The binder covers a surface of helices and loops on a TetR/AcrR family transcriptional regulator from Erwiniaceae. That surface mixes charged and polar side chains with a proline-rich loop, and the binder facing it is a 93-residue miniprotein. All structures and effects on binding here are computed, not measured, and may be mistaken.

Target sequence: MKKSDSQPSALRGRPKTQDEASRRQSIISHAFQAFIELGFAQTSTAEIARRAKISKRTLYEAFSDKKALFAAVIKQHRHLLLDLPRPKDEQHPLDETLFEIFRLNISEDEFLERDAILRLMTRESILFPELSDYLYESRAVRSRELLMEWLQTTANEKHLPLDDVEMVAGLLMDVVFGALVPHRRVSQTEERQKITAHIKRRIQIILLGTGWLNEAASQQA

Starting binder: SVLEVLRQMIEELKELLRRPGDNLEYRFRKFAHRSMIAASEYVPDKEIRSEIRSMLSSAHAEVFDAGGDIEEIAEVIRRLLSRVEDAYKKLSQ

Backbone model:
């Protein structure tokens, strides 16, 4: 049975059909590649439309401007950065939980994709602070807020010392993400695995220093 | 194989929908993580692997934005299931 229809207007920013979702995903994928290759400033929406093989009108129906598209790229990749919120009644060792929160046990493909998104975010935040402000205001990046919430909840539930949640969250994020974007290019899998092992040990050192981990638990890990 | 990865994803997505009230968001994220690893290990075709990973990451973003709303998360899961079923059908021809 053939259906005759004109579809109702799609809601802005949320696709209503499978075809709209697939097209939105394709636009984001081409935008990501263009931003990595050319940078935010040098990538036009026309160039992204050309790569995605769509009209500029079609692109603007999905995304209001280049900043919105950049935020969508970040949103699609933030699963590589933090695994929050955590499940209710989680009873795993705190260091192992933080390893999962920071996505430290991922595939090589995911590692490389995370490297690409982190380098893009770092570069563009330096060059365009207003873009960084936009990402925060649009809630595309909520990493510090979510980590602070987990730290406070965990400290309350497990009766752990937590004098300054903002400082501890910042320390963890600086140590992890600072190490994940090394100054020198790291092309070998063995070197990537070593970086990850060092990040895990640094997390354990922080937990020992805050009283969240003791020496017996550290040796078991 | 690609078809086995997609079939497993279909089965797990259906299971998520059968019990939506028990940490659905977290269970979905674990499913997505396992499926991305499986795609990396068992899908040699780079374009197909990338498409599978893109479907998973797009759904993850929507689930994250749902903010714990079980019905909204379930709707994202249903749309993802439909997309994976379509991919399975196309590749099995």
């Amino acid at each position: 049975m053939k259906k005759s229809d004109s579809q109702p207007s799609a809601l802005r920013g949320r696709p209503k059909t499978q075809d709209e979702a697939s097209r939105r995903q394709s636009i984001i994928s081409h935008a990501f590649q263009a931003f990595i290759e050319l940078g935010f400033a040098q990538t036009s929406t026309a160039e992204i439309a050309r790569r995605a093989k769509i009209s500029k009108r079609t692109l603007y129906e999905a995304f209001s401007d280049k900043k919105a598209l950049f935020a969508a790229v970040i949103k699609q990749h933030r699963h590589l950065l933090l695994d929050l919120p955590r499940p209710k009644d989680e009873q795993h060792p705190l260091d192992e939980t933080l390893f999962e929160i920071f996505r430290l046990n991922i595939s090589e493909d995911e590692f490389l994709e995370r490297d690409a998104i982190l380098r893009l975010m770092t570069r563009e935040s330096i060059l365009f602070p207003e873009l960084s402000d936009y990402l925060y205001e649009s809630r595309a990046v909520r990493s510090r807020e979510l980590l602070m919430e987990w730290l406070q909840t965990t400290a309350n539930e497990k009766h752990l010392p937590l004098d300054d949640v903002e400082m501890v969250a910042g320390l963890l994020m600086d140590v992890v993400f600072g190490a994940l974007v090394p100054h020198r290019r790291v092309s070998q899998t063995e070197e990537r695995q070593k970086i990850t092992a060092h990040i895990k040990r640094r997390i354990q050192i922080i937990l020992l220093g805050t009283g969240w981990l003791n020496e017996a638990a550290s040796q078991q890990a | 194989s690609v078809l086995e990865v997609l079939r497993q994803m279909i089965e797990e997505l259906k299971e998520l929908l059968r019990r939506p009230g028990d940490n659905l968001e977290y269970r979905f994220r674990k499913f997505a993580h396992r499926s991305m690893i499986a795609a990396s290990e068992y899908v040699p075709d780079k374009e197909i692997r990338s498409e599978i990973r893109s479907m998973l990451s797009s759904a993850h973003a929507e689930v994250f934005d749902a903010g714990g709303d079980i019905e909204e998360i379930a709707e994202v899961i249903r749309r993802l299931l439909s997309r994976v079923e379509d991919a399975y059908k196309k590749l099995s021809q």

Each mutant is compared with the working design, the best so far. Replacements are always in the binder.

What follows from R49->P and D65->S in helix 3, where R49 grazes target D109 and D65 forms a salt bridge with target R78? The mutant ranks far worse, with no reliable placement on the target. Proline may disrupt the helix, and serine gives up the charge pairing; either could be responsible.

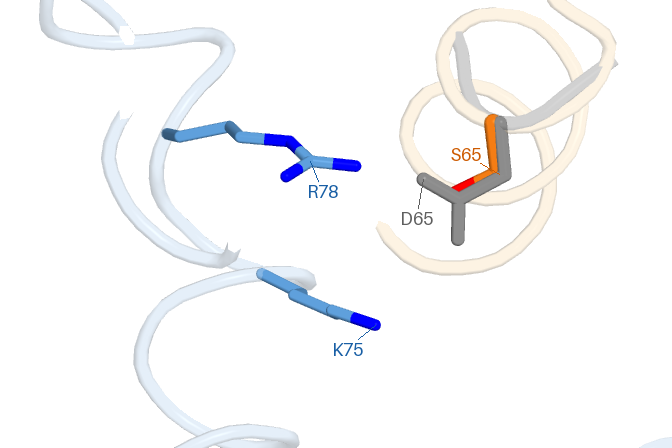
D65->S, overlaid on the earlier pose near target K75 and R78, with the old side chain gray, the new one orange and target residues blue. These views use one predicted model apiece and draw its polar contacts as dashes; the text counts only contacts that most of the models share.

How does helix 3 take S54->Y, M55->R and F64->Q? S54 rests against target Q25, M55 brushes it, and F64 lies against target R78 and L146. The predicted effect is strongly negative. Y54 still meets Q25 and R55 skims target Q18 and S22, but binder E51 and R83 lose their hydrogen bonds to Q25. Q64 hydrogen-bonds to R78 but leaves L146, so lost nonpolar contact may contribute.

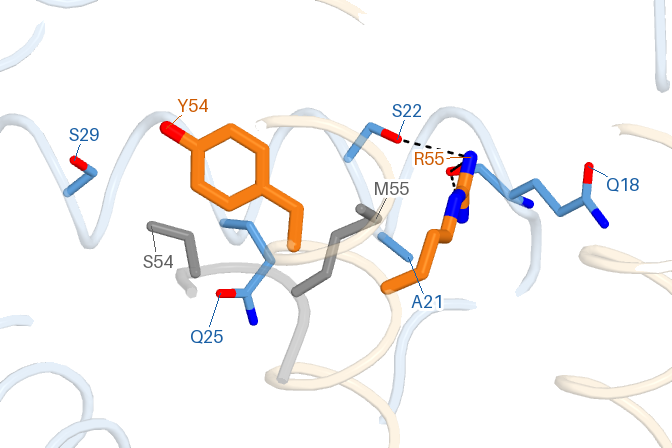
S54->Y and M55->R near target Q18, S22 and Q25.

What about R29->V and H60->T? In helix 2, R29 lies along target D83, L84 and P85, pairing with the D83 charge and hydrogen-bonding to the P85 backbone. H60, in helix 3, leans on target H79. The pair is predicted to destabilize the complex severely, and no dependable pose emerges. Valine cannot make arginine's polar contacts, though the shorter threonine may also matter.

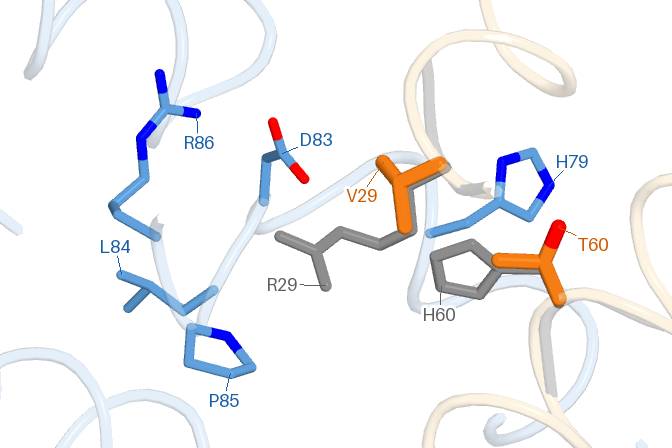
R29->V and H60->T, overlaid on the earlier pose near target H79, D83, L84 and P85.

Where do E51->R, S54->N and E62->D lead? In helix 3, E51 hydrogen-bonds to target Q25, S54 touches it, and E62 has no lasting partner. The ranking is essentially unchanged, and the working design stays. R51 loses contact, while N54 makes a backbone hydrogen bond with Q25 and D62 one with target R14. Gains and losses may cancel.

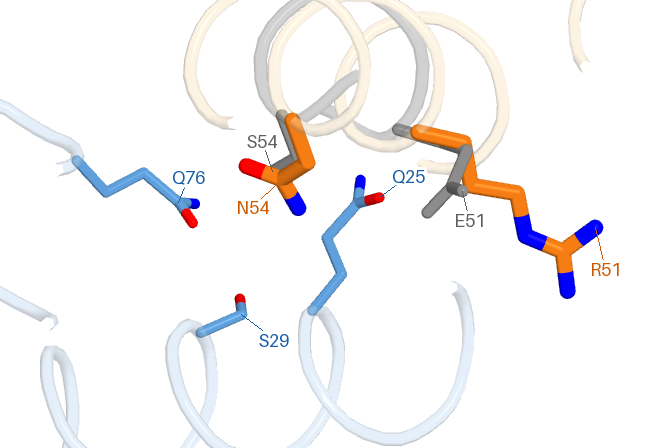
S54->N and E51->R near target Q25, S29 and Q76.

What happens with R29->D and S40->Q in helix 2, where R29 pairs with target D83 and S40 hydrogen-bonds to target D109? This mutant ranks far worse, and its placement is uncertain. Aspartate would put a negative charge beside D83, a plausible cause, although the glutamine's share is unknown.

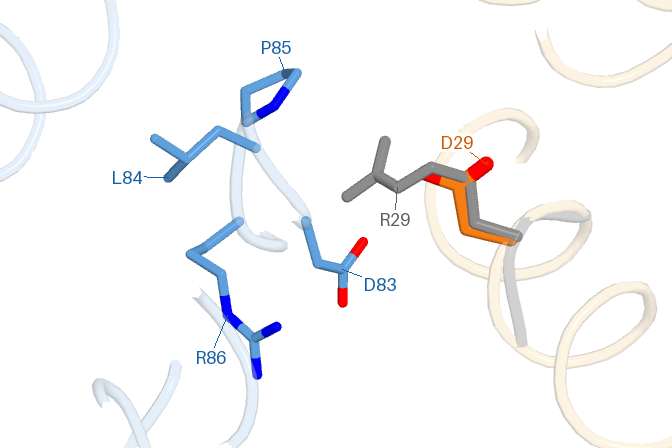
R29->D, overlaid on the earlier pose near target D83, L84, P85 and R86.

How do I37->Q, M55->F and D65->F fare? I37, in helix 2, grazes target E110, M55 grazes target Q25, and D65 pairs with target R78. The predicted effect is negative. Q37 makes only glancing contacts, F55 has a backbone hydrogen bond with Q25, and F65 lies against target K75 and R78. A ring probably suits those positive side chains less well than an acid does.

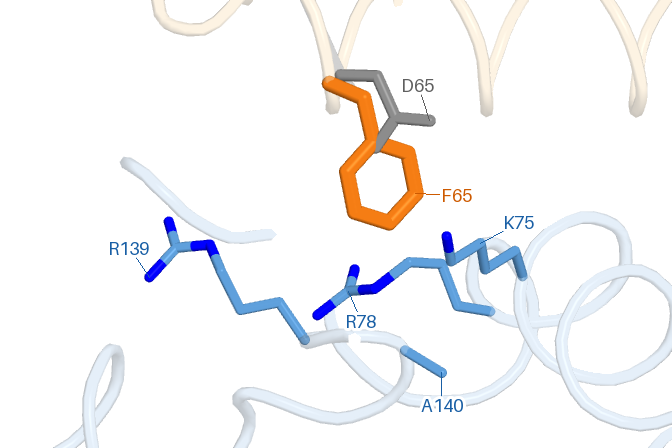
D65->F near target K75 and R78.

What comes of H33->Y and S54->Q? H33, in helix 2, touches and hydrogen-bonds to target R103, while S54 meets target Q25. The mutant ranks better and becomes the working design. Y33 stays against R103 and hydrogen-bonds to target D83. Q54 keeps Q25 and adds a hydrogen bond to target S29. Both longer side chains reach new polar partners, so either may explain the gain.

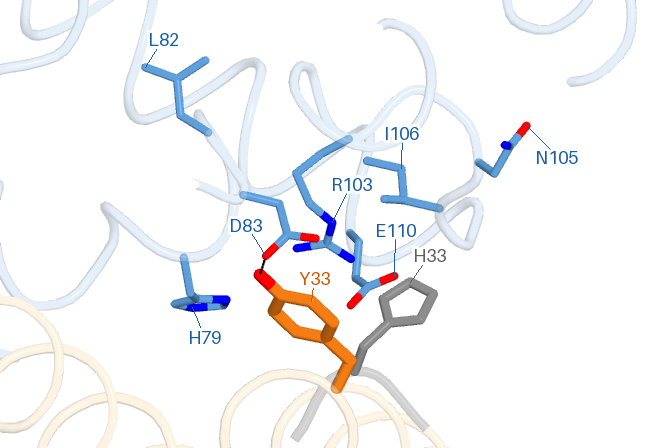
H33->Y near target D83 and R103.

What is the effect of R29->I and R83->L, given that R29 engages the target's D83 to P85 stretch and binder R83, in helix 4, hydrogen-bonds to target Q25? They are predicted to destabilize the complex greatly, leaving no trustworthy pose. Neither new side chain can hydrogen-bond, and the loss at position 29 fits the earlier pattern.

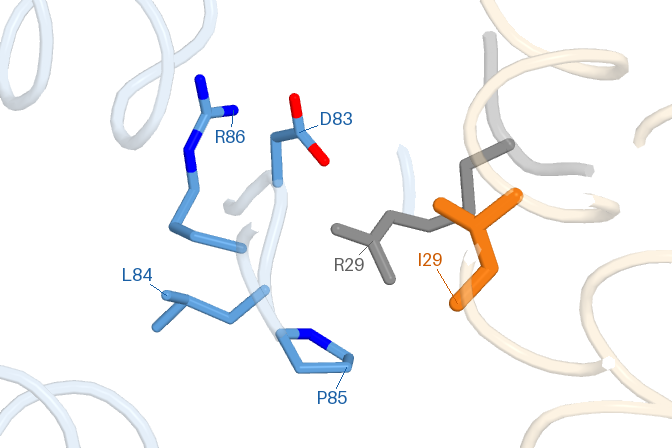
R29->I near target D83, L84, P85 and R86.

How does the design respond to S57->H, S82->Y and R83->N? S57, in helix 3, hydrogen-bonds to target Q76, while S82 and R83, in helix 4, bond to target Q18 and Q25 respectively. It ranks far worse. H57 touches Q76 and bonds to target H79, Y82 rests on Q18, and N83 bonds to Q18. Binder A61 and D65 both lose target K75, suggesting that added bulk may shift helix 3.

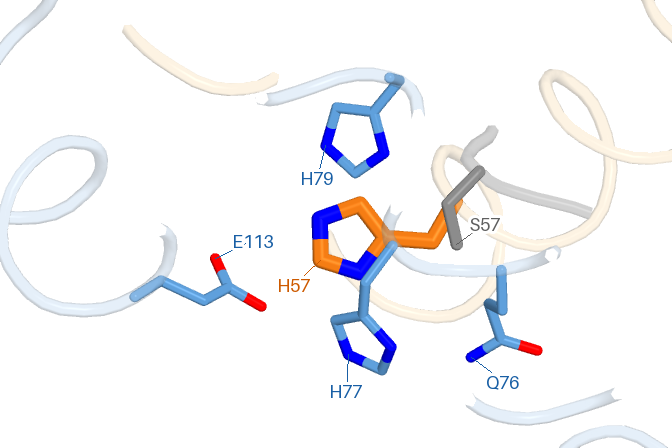
S57->H near target Q76 and H79.

What do Y33->L, H60->K and R79->E bring? Y33 spans target D83 and R103, H60 touches target H79, and R79, in helix 4, sits near the like charge of target R14. The predicted effect is sharply negative, with no convincing pose. Any relief of repulsion at position 79 may be outweighed by removing the rings at 33 and 60.

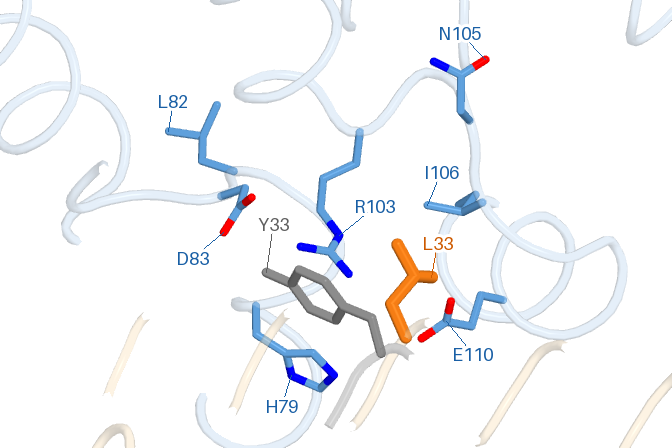
Y33->L near target D83 and R103.

And what of M36->Q, S57->G and F64->Y? M36, in helix 2, touches target H79, S57 bonds to target Q76, and F64 lies against target R78 and L146. The trio is predicted to stabilize the complex and is carried forward. Q36 meets target E110, G57 only skims Q76 and H79, and Y64 keeps the old ring's partners. Binder S40 gains a hydrogen bond to target S107, and R49 a salt bridge with target D109. A closer fit along this edge may be the reason, but no single replacement can be credited.

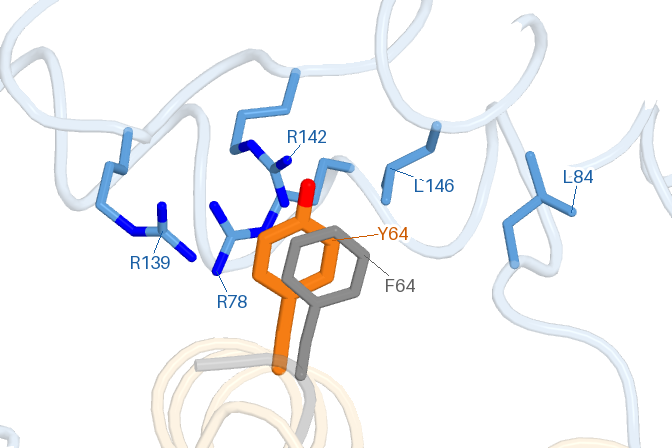
F64->Y near target R78, R142 and L146.

How do N23->Y, R49->V and E72->D compare? Loop residue N23 touches target P87 and bonds to the target K88 backbone. R49 forms a salt bridge with target D109, and E72, in helix 4, one with target R14. This mutant ranks worse. Y23 preserves the loop contacts, but V49 and D72 have no stable partners, and binder Y33 loses its bond to target D83. The missing salt bridges are a likely cause: valine has no charge, and aspartate has less reach than glutamate.

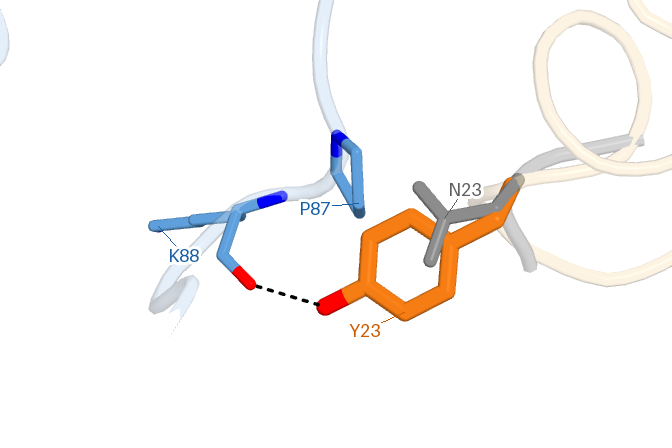
N23->Y near target P87 and K88.

What results from N23->A, Y33->R and R53->M? N23 meets target P87 and K88, Y33 spans target D83 and R103, and R53, in helix 3, pairs with target D109 and E113. The ranking is far worse. A23 loses contact and M53 merely brushes E113. R33 pairs with target E100 and bonds to the target N105 backbone, but brings positive charge near R103. That repulsion and the lost contacts could all contribute.

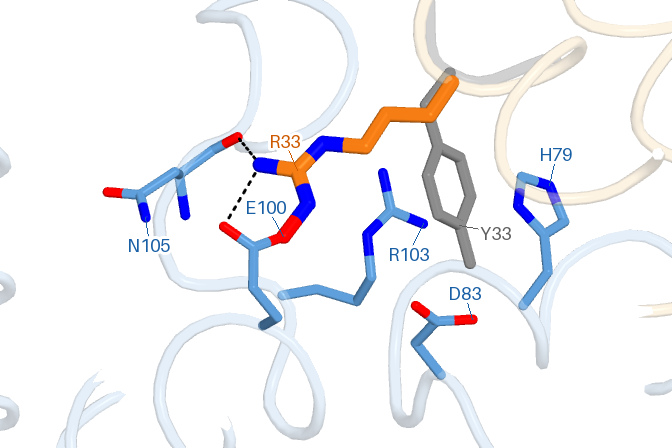
Y33->R near target D83, E100, R103 and N105.

What happens with N23->E and R79->F, where N23 meets target P87 and K88 and R79 lies near target R14? The predicted effect is positive, making this the working design. E23 keeps the same contacts, while F79 settles against target T17, Q18 and A21. Trading repulsion for a ring against the target helix plausibly helps, although the two replacements are not tested apart.

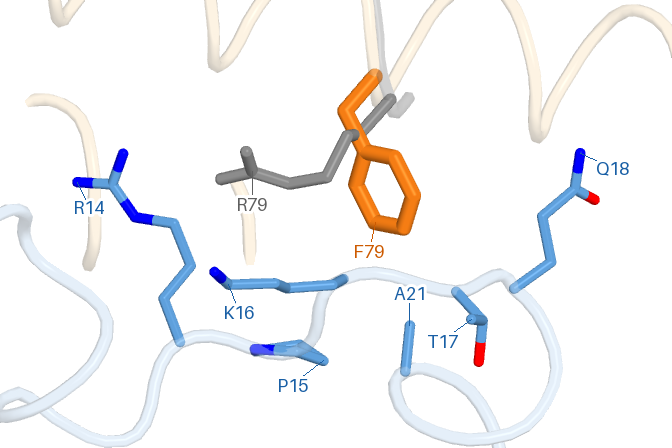
R79->F near target R14, T17, Q18 and A21.

How does helix 2 take Y26->H and S40->E? Y26 lies against target R86 and P87, and S40 bonds to target S107 and D109. The predicted effect is about neutral, and neither is kept. H26 retains P87, while E40 retains the S107 bond despite approaching the like charge of D109. Both positions seem to allow some variation.

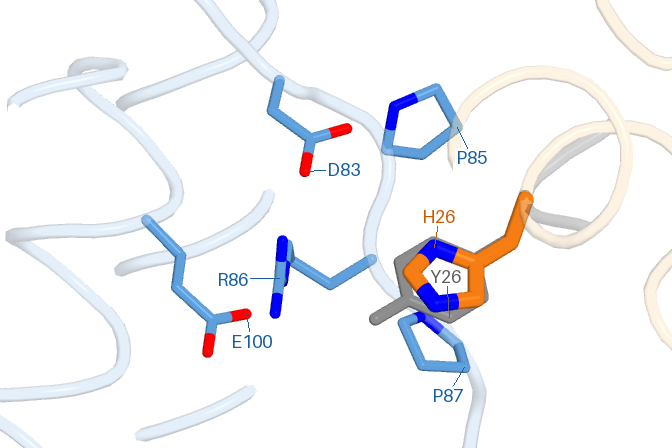
Y26->H near target R86 and P87.

What follows from R29->L and Q54->H? R29 now pairs with target D83 and bonds to the backbones of target L84 and P85, while Q54 touches target Q25. The mutant ranks far worse, and its position on the target is unresolved. Leucine cannot supply the charge or hydrogen bonds, and a ring at 54 may also fit poorly.

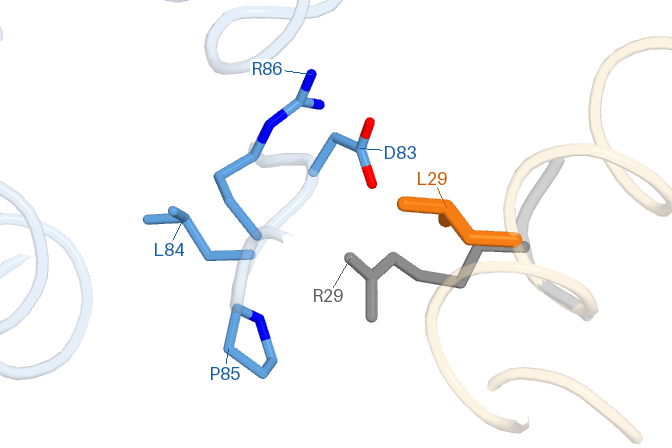
R29->L, overlaid on the earlier pose near target D83, L84, P85 and R86.

Where do Y64->F and R83->P leave the design? Y64 lies against target R78, R142 and L146 and bonds to the R142 backbone. Binder R83 touches target Q18 and A21 and bonds to target Q25. The ranking hardly moves, so the working design stands. F64 keeps all its neighbors and P83 still touches Q18. The ring at 64 seems to matter more than its hydroxyl, and arginine at 83 appears dispensable.

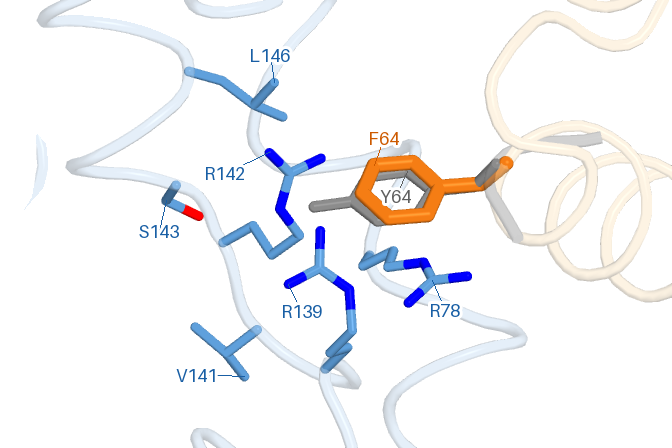
Y64->F near target R78, R142 and L146.

What do E23->Y and R53->Y do, when E23 meets target P87 and K88 and R53 pairs with target E113? Predicted stability stays about the same, and neither is adopted. Y23 preserves the loop contacts, while Y53 touches and hydrogen-bonds to target D109, perhaps offsetting the lost salt bridge.

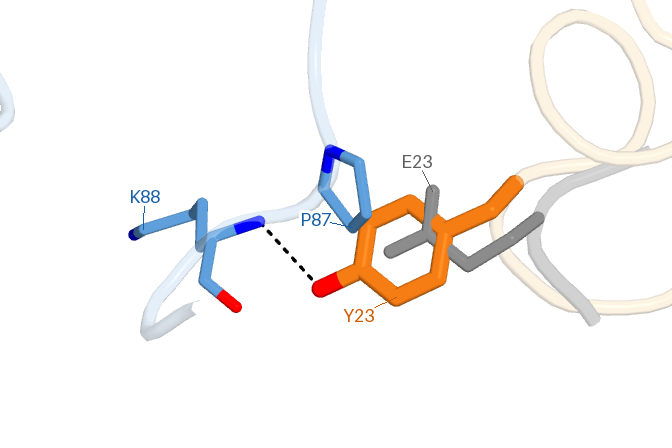
E23->Y near target P87 and K88.

The best design overall carries N23->E, H33->Y, M36->Q, S54->Q, S57->G, F64->Y and R79->F. It ranks far better than the start, and its interface is predicted with confidence.

Final binder: SVLEVLRQMIEELKELLRRPGDELEYRFRKFAYRSQIAASEYVPDKEIRSEIRQMLGSAHAEVYDAGGDIEEIAEVIRFLLSRVEDAYKKLSQ

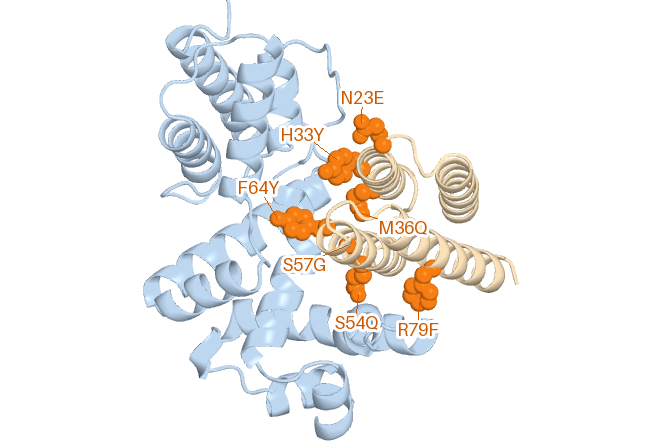
The whole final complex, with the target pale blue, the binder pale orange and side chains that differ from the start as orange spheres.

The predictions favor, most consistently, arginine at binder position 29, pairing with target D83 and bonding to the neighboring loop backbone. Every mutant lacking it ranks far worse, though each also carries another replacement. They also favor tyrosine at 33 between target D83 and R103, an aromatic ring at 64 against target R78 and L146, and phenylalanine at 79 against target T17, Q18 and A21.

Around these, the favored binder matches the target's charges, with D65 facing target K75 and R78, E72 facing target R14, and R49 facing target D109. It keeps histidine at 60 against target H79, a polar amide at 54 by target Q25, and a small residue at 57. Position 23 accepts asparagine, glutamate or tyrosine against target P87 and K88. The predictions argue against nonpolar or acidic residues at 29, leucine or arginine at 33, rings at 54 or 57, and giving up the acid at 65, with the caution that all these lessons come from replacements made in combination.